Reading side chain changes in a minibinder against a MerR-type protein

The surface this binder covers is a long, mostly helical stretch of an HTH merR-type domain-containing protein from Vibrionales. It has a cluster of arginines at one end and runs on through leucines, isoleucines and methionines. The 64-residue binder lays its second helix along it.

Target sequence: MDKYKISDLAKEFDITTRSIRFYEDVGLIEPERKGNIRVYQRRDKIRLKLILRGKRLGFSLAEIRELFELYDTKQSDGQLLKMLTIIDEKQAHLQQQLDDISVVMNELETAKERCKQALSNNKTNSQ

Starting binder sequence: SLREEKEKELKELAEQFERDLEEAEDGEEKWLYFLFYIFDYMLIMLKFAILEIIYKFSGISFNQ

The two are predicted to dock like this:
Amino acid sequence: MDKYKISDLAKEFDITTRSIRFYEDVGLIEPERKGNIRVYQRRDKIRLKLILRGKRLGFSLAEIRELFELYDTKQSDGQLLKMLTIIDEKQAHLQQQLDDISVVMNELETAKERCKQALSNNKTNSQ
Amino acid sequence: SLREEKEKELKELAEQFERDLEEAEDGEEKWLYFLFYIFDYMLIMLKFAILEIIYKFSGISFNQ
């Protein structure tokens, strides 16, 4: 079983030890304590990976915690429906962001075309 | 191509997920690896959706 120090995880994921302690404080990561030393296990590293990826997708820490807590060996229809609801809502938000990007790209393309036309018009003065 | 690169990344993710499941020590670890698979799947899909939008406008420019 792999064991890690807080500094090893901070360096690997390019985050601060303060961030890792915060995730512990809010109950997302549960390292073992040996005296004053925090010892992180493979499970804690996996949870940290998930936190960072979920944040990139726009999940709140509360939503990530809810997903972690959906674990059990007898997954009920209610728990699975909660998971689907959370994922569906995030997908809808991501789709809206993609649509917004597409609109901006189209506006930039129009602006570029206007610049090209102006450059073409100015070249008639070079003779 | 973008499609080929996306398919390669999704295949590598599926293979990693299979290895992670074999290494998992209990049901909780299996659940965490499953969430990781879902999150990385979504990130890969988002990445290539953004790239497809960007390249679509590059292709439009060349058709002028």
């Amino acid at each position: 079983m792999d064991k890690y120090k807080i500094s090893d995880l901070a360096k690997e994921f390019d985050i601060t030890t303060r961030s890792i302690r915060f995730y512990e404080d809010v109950g997302l990561i549960e390292p073992e304590r040996k005296g004053n030393i925090r010892v992180y296990q493979r499970r804690d590293k996996i949870r940290l990976k998930l936190i960072l990826r979920g944040k990139r997708l726009g999940f709140s820490l509360a939503e990530i915690r809810e997903l972690f807590e959906l674990y059990d060996t007898k997954q009920s229809d209610g728990q699975l429906l909660k998971m689907l609801t959370i994922i569906d809502e995030k997908q809808a938000h991501l789709q809206q962001q993609l649509d917004d990007i597409s609109v901006v790209m189209n506006e930039l393309e129009t602006a570029k075309e206007r610049c090209k036309q102006a450059l073409s018009n100015n070249k008639t003065n070079s003779q | 191509s973008l499609r080929e690169e996306k398919e390669k990344e999704l295949k590598e993710l599926a293979e990693q997920f299979e290895r992670d499941l074999e290494e998992a020590e209990d049901g909780e670890e299996k659940w965490l690896y499953f969430l990781f698979y879902i999150f990385d799947y979504m990130l890969i899909m988002l990445k290539f959706a953004i790239l497809e939008i960007i390249y679509k406008f590059s292709g439009i420019s060349f058709n002028q």

Every structure and binding effect described here is a computational prediction, not a measurement. Each trial alters the binder and compares it with the reference, the best design so far.

Binder A49, in the second helix, rests against target L98. Can I order A49->Y without worrying about losing binding?

Result: No, predicted binding drops sharply, and the variant has no reliable placement on the target. A tyrosine ring probably needs more room than the alanine methyl occupies beside L98.

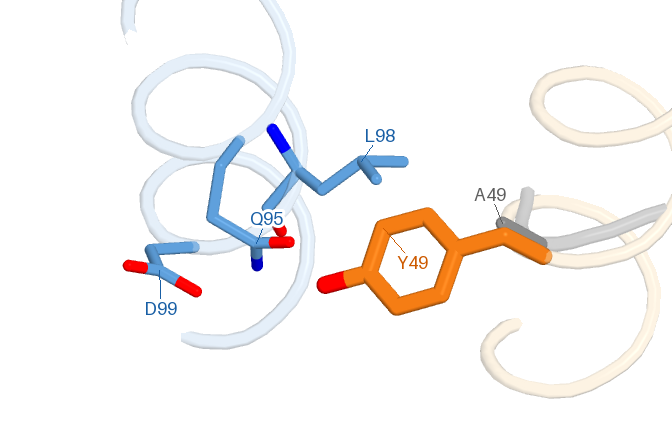
A49->Y, laid onto the earlier design's pose near target Q95, L98 and D99, with the old side chain gray, the new one orange and target residues blue. The close-ups each come from a single predicted structure, whose polar contacts are dashed; the description keeps to bonds found in a majority of the models.

Further along that helix, binder I53 lies against target L98, I101 and M105, while binder I38 grazes target M83 and I87. How does I38->A + I53->T bind compared with the reference?

Result: It is predicted to bind more weakly. A38 has no lasting contact and T53 only brushes target I101 and S102, although binder E28 gains a backbone hydrogen bond with target Y71. Both changes remove nonpolar surface, which plausibly explains the loss, but their shares cannot be separated.

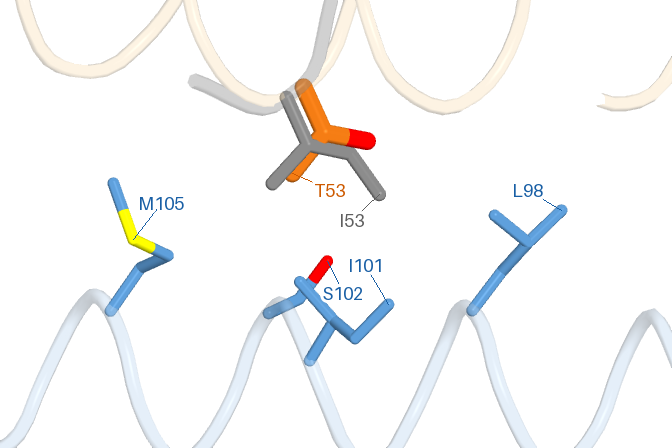
I53->T with target L98, I101, S102 and M105.

Binder I38 sits lightly on target M83 and I87, and binder A49 meets target L98. Were the binder to carry I38->V + A49->S, how would it fare?

Result: Likely on par with the reference. V38 makes the same faint contacts and S49 still meets L98. Each new side chain is close in size to the old one, so the fit probably changes little.

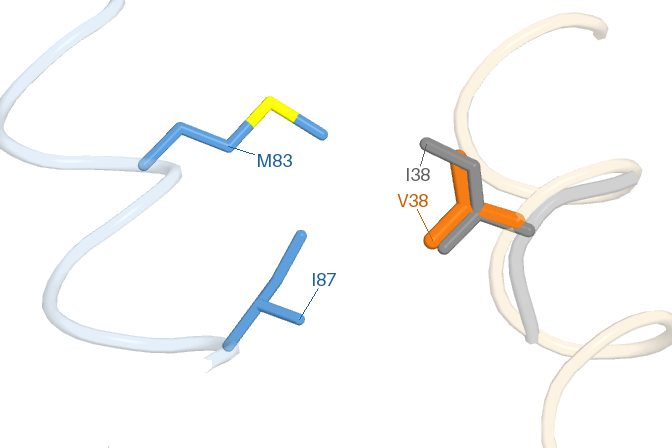
I38->V with target M83 and I87.

Binder E25, in the loop before the second helix, forms a salt bridge with target R42. Binder E28, early in the helix, pairs with target R43 and R47 and touches Y71. Is E25->L + E28->M worth synthesizing if my goal is tighter binding?

Result: No, it is predicted to bind worse, and its position on the target is uncertain. Neither leucine nor methionine can balance an arginine's charge, so the lost salt bridges are the likely cause. Either change, or both, could be responsible.

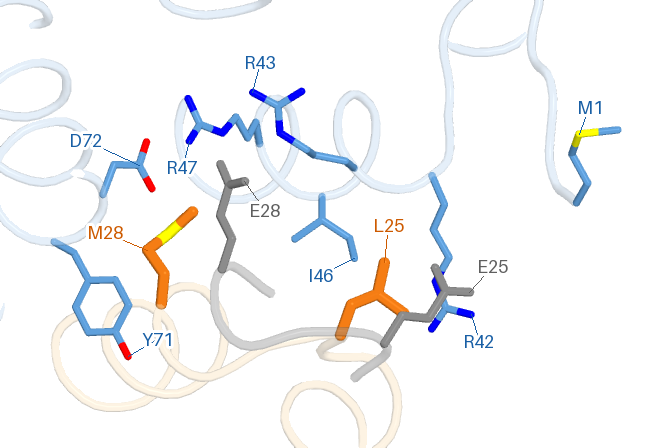
E25->L + E28->M with target residues including R42, R43, R47 and Y71.

Binder L32 nestles among target I46, R47, L50 and F68. At the far end of the helix, binder F57 covers target M105 and N106. Does L32->I + F57->E improve binding?

Result: No, predicted binding is far worse, with no dependable bound structure. Isoleucine branches nearer the backbone than leucine and may fit the pocket poorly, while glutamate brings a charge next to a methionine. This trial cannot tell which matters more.

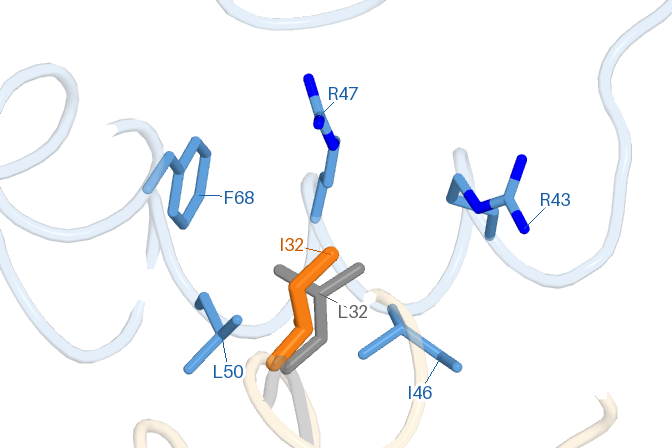
L32->I, laid onto the earlier design's pose, with target R43, I46, R47, L50 and F68.

Binder E23, in the first helix, makes a backbone hydrogen bond with target R42. Can I order E23->Q without risking binding?

Result: Yes, predicted binding holds steady. Q23 keeps the bond, and binder I38 settles more firmly against target I87. A bond made through the backbone presumably has little need of the side chain's charge.

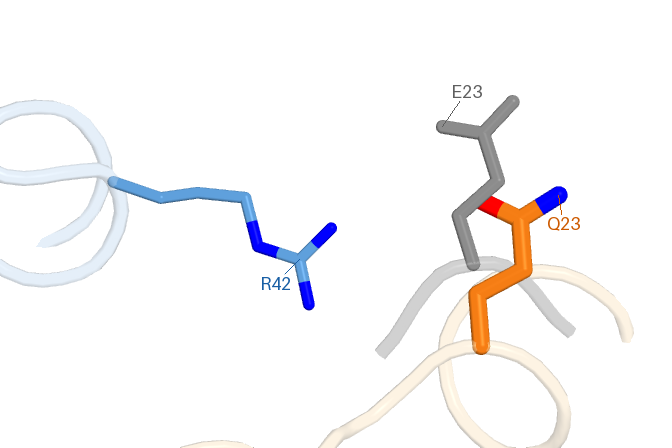
E23->Q with target R42.

Binder Y33, in the second helix, leans on target I46. How does the Y33->A variant compare with the reference?

Result: It is predicted to bind much more weakly, and no trustworthy pose emerges. Alanine may leave I46 uncovered or remove support within the binder, but the tyrosine's modest contact does not explain so large a drop.

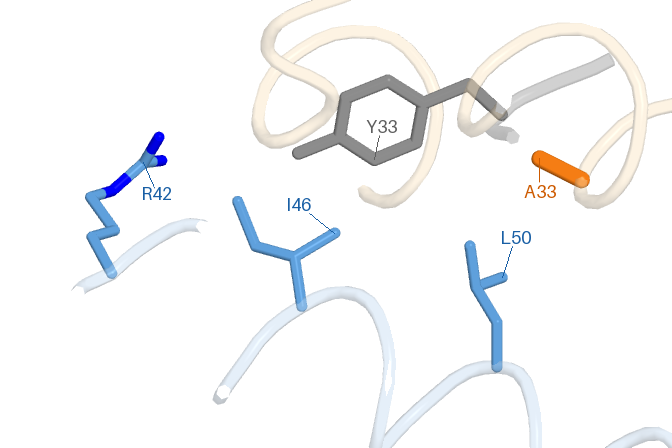
Y33->A with target R42, I46 and L50.

Binder E29 forms a salt bridge with target R42, and binder F34 touches target M83. How would a binder carrying E29->L + F34->M fare?

Result: Likely far worse than the reference, as the model cannot place it with confidence. Another acid has gone from beside the arginines, which may be the cause, but trading a rigid ring for flexible methionine could also contribute.

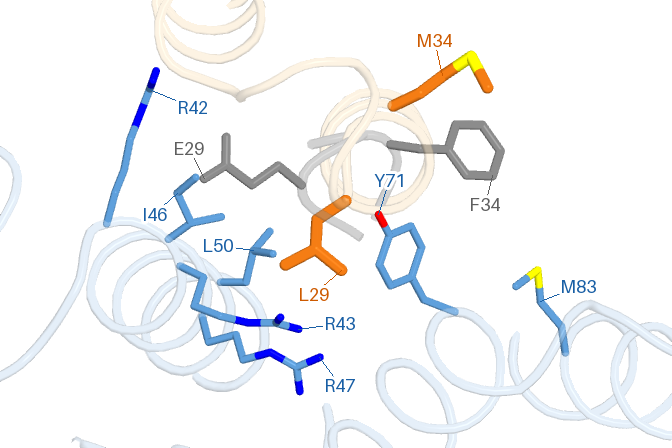
E29->L + F34->M with target residues including R42, R43 and M83.

Binder W31 hydrogen bonds to the backbone of target L67 and lies against L70, Y71, Q75 and M83. Is W31->Y worth synthesizing for tighter binding?

Result: Yes, it is predicted to bind better, and it becomes the reference. Y31 keeps the hydrogen bond and the contacts with target L70, Y71 and M83, giving up Q75. Binder E28 gains a backbone hydrogen bond with target Y71, and binder I38 closes on target I87. Tyrosine still offers a ring and a hydrogen bond donor, and its smaller size may let the helix seat better.

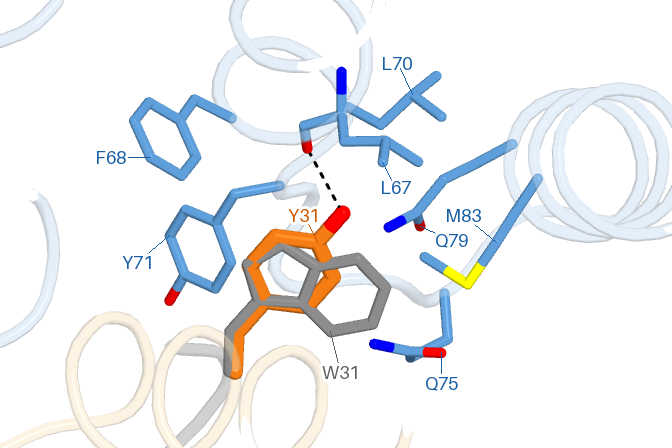
W31->Y with target residues including L67, L70, Y71, Q75 and M83.

In this reference, binder L32 contacts target R47, L50 and F68. Does L32->N improve binding?

Result: No, it makes predicted binding worse. N32 touches target I46 and L50 but no longer R47 or F68. A polar amide is probably a poor substitute for leucine in this largely oily pocket.

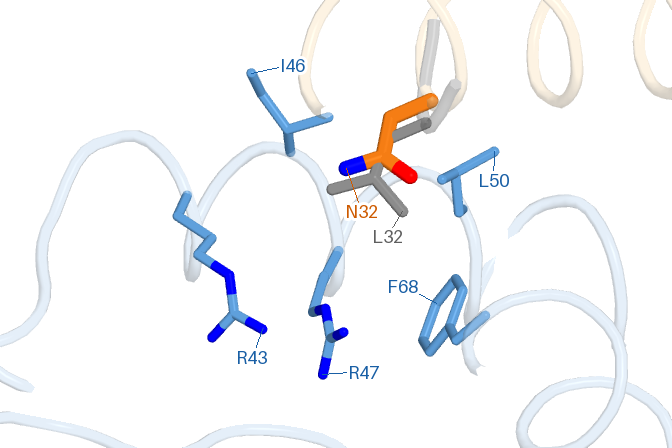
L32->N with target R43, I46, R47, L50 and F68.

Binder L43, midway along the helix, lies against target R53, R56 and L57, and binder A49 meets target L98. Can I order L43->Y + A49->L and expect to keep binding?

Result: No, binding is predicted to drop. Y43 keeps R53 and L57 but loses R56, while L49 still meets L98. Binder L35 gains target M83, but binder F36 loses target R53 and binder I53 loses target L98. The added bulk may nudge the helix out of place, though neither change can be blamed alone.

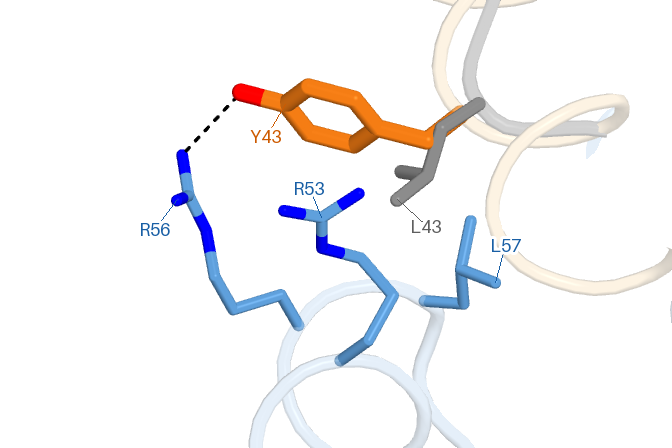
L43->Y with target R53, R56 and L57.

Binder E23 holds target R42 through a backbone hydrogen bond. How does E23->L bind compared with the reference?

Result: It is predicted to bind just as the reference does. The bond survives with leucine as it did with glutamine, suggesting that the side chain here matters little.

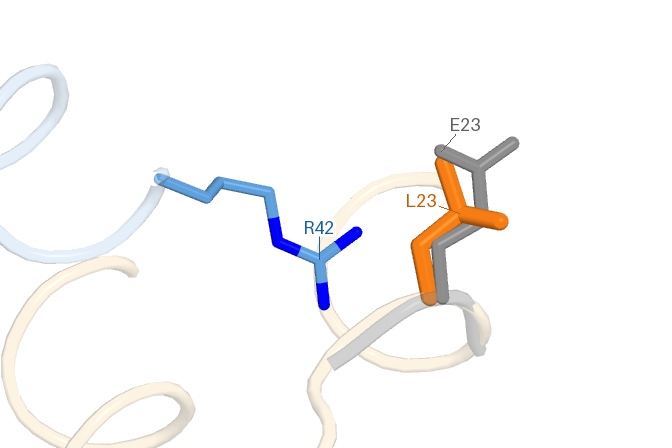
E23->L with target R42.

Binder Y31 bonds to the backbone of target L67 and touches L70, Y71 and M83. What would Y31->D do to binding?

Result: The variant is likely far worse than the reference, and its bound position is unresolved. Aspartate is short and charged and has no ring, so it probably can neither cover these residues nor donate the hydrogen bond that tryptophan and tyrosine both make.

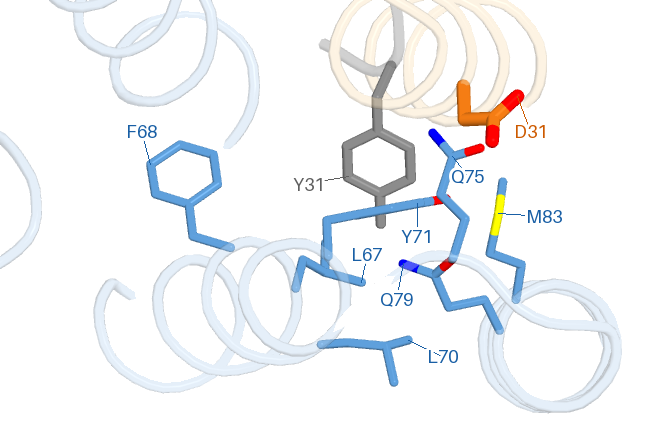
Y31->D with target residues including L67, L70, Y71 and M83.

Binder Y33 still rests on target I46. Is Y33->Q worth making if I want tighter binding?

Result: Probably not, since predicted binding looks unchanged. Q33 only skims I46, and binder L35 picks up target M83 as binder Y31 loses it. The ring therefore seems dispensable. Glutamine may retain useful length that alanine lacks, although alanine was tried before W31->Y was adopted.

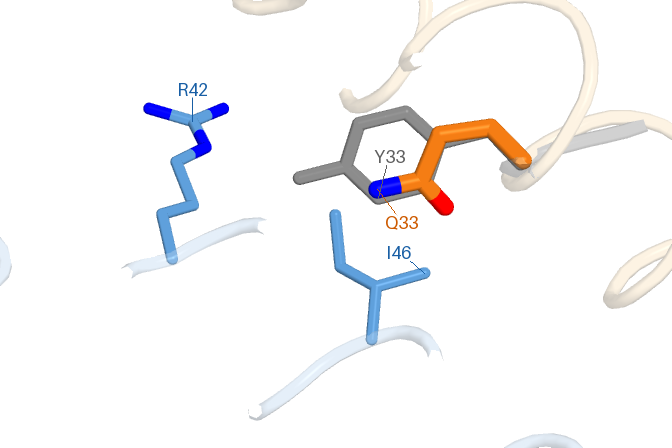
Y33->Q with target R42 and I46.

Binder S1, at the start of the chain, makes no regular contact, while binder L46 lies against target L98. Does S1->G + L46->Y improve binding?

Result: No, the prediction is roughly neutral. G1 also stays clear of the target. Y46 keeps L98, reaches target L94 and hydrogen bonds to target Q97. There appears to be room for a ring here, but additional contacts need not mean a better design.

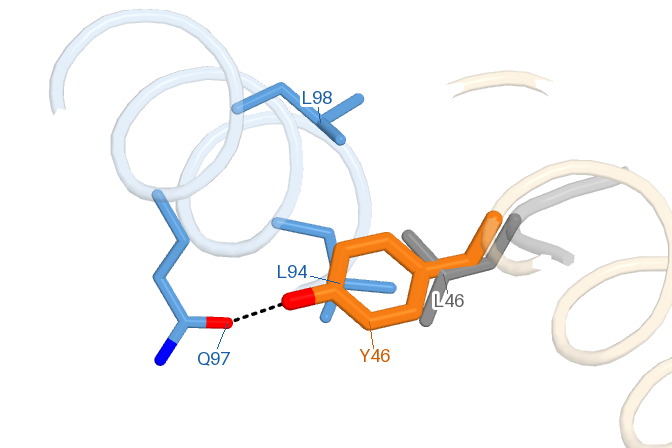
L46->Y with target L94, Q97 and L98.

Binder I38 now sits against target I87. Can I order I38->M without worrying about binding?

Result: No, predicted binding falls. M38 reaches both target M83 and I87, but binder M42 loses target K90. The longer side chain may disturb nearby packing, though the contacts do not settle the cause.

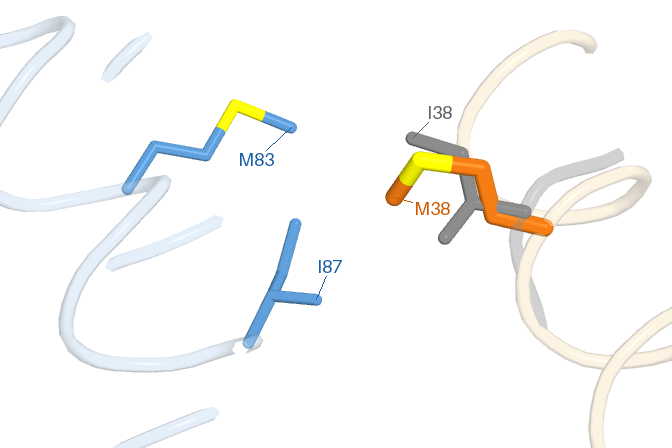
I38->M with target M83 and I87.

Binder F57 covers target M105 and N106, and binder Q64, the last residue, has no stable contact. How does F57->A + Q64->P compare with the reference?

Result: It is predicted to bind about equally well. A57 retains M105, P64 remains free, and binder I53 gains target S102. The ring at this end seems unnecessary, so the earlier loss with L32->I + F57->E may instead reflect the new charge or the isoleucine.

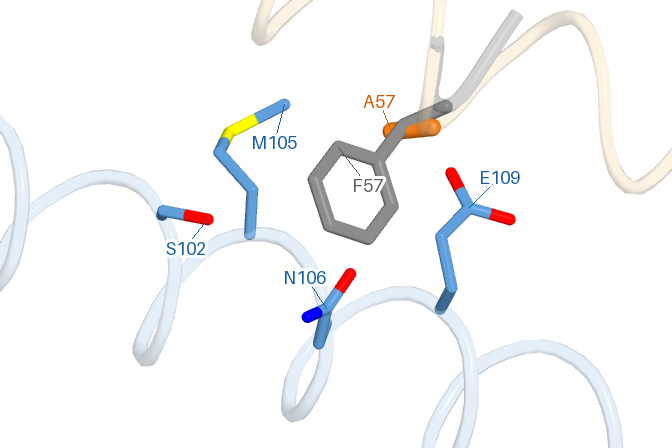
F57->A with target S102, M105, N106 and E109.

Binder F36 lies against target K49, L50 and R53, and binder A49 against target L98. Were the binder to carry F36->L + A49->G, how would it fare?

Result: Likely far better than the reference, and both changes are kept. L36 retains the same partners, while G49 only grazes L98. Binder M42 shifts from target K90 to L94, and binder I53 gains target S102. Trimming both side chains may let the helix lie closer to the target, but neither change is tested alone.

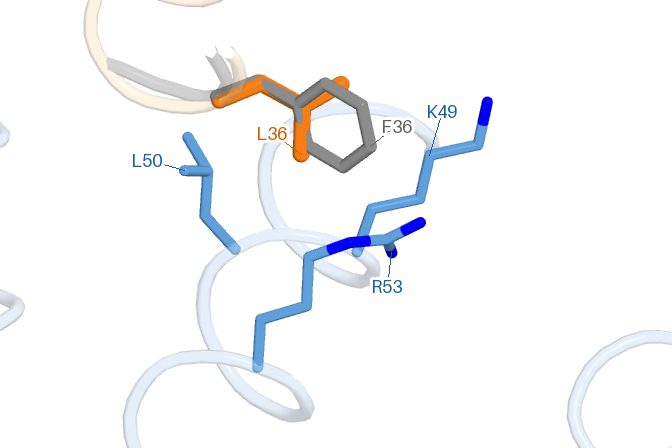
F36->L with target K49, L50 and R53.

The best design overall carries W31->Y + F36->L + A49->G. It is predicted to bind far better than the starting binder, and its modelled interface is confident.

Final binder sequence: SLREEKEKELKELAEQFERDLEEAEDGEEKYLYFLLYIFDYMLIMLKFGILEIIYKFSGISFNQ

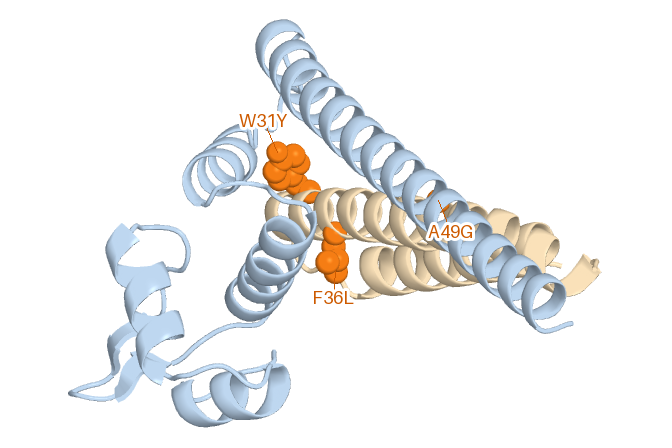
The whole final complex, with the target pale blue, the binder pale orange and the side chains that differ from the start as orange spheres.

For this target, the predictions favor an acidic patch followed by a closely fitting, mostly nonpolar helix. Binder E25, D26, E28 and E29 pair with target R42, R43 and R47, and both variants that replace some of these acids with nonpolar residues fare worse. Binder position 31 wants a ring that can hydrogen bond to the backbone of target L67, with tyrosine preferred to tryptophan. Binder position 32 does best as leucine, beside target L50 and F68.

In the middle, binder L35, L36, F39, M42 and L43 cover the surface around target L50, R53 and L57, and binder D40 pairs with R53. Of these, only positions 36 and 43 are varied, each alongside another change. Further on, binder L46, I50 and I53 meet target L98 and I101. The models favor isoleucine or valine at binder position 38 and a small residue at 49, the best design combining G49 with L36. Binder positions 23, 46 and 57 and the chain ends tolerate some variation.

The predictions argue against aspartate at binder position 31, asparagine at 32, alanine at 33, methionine at 38 and bulk at 49, and they suggest caution about removing nonpolar surface at 38 and 53 together.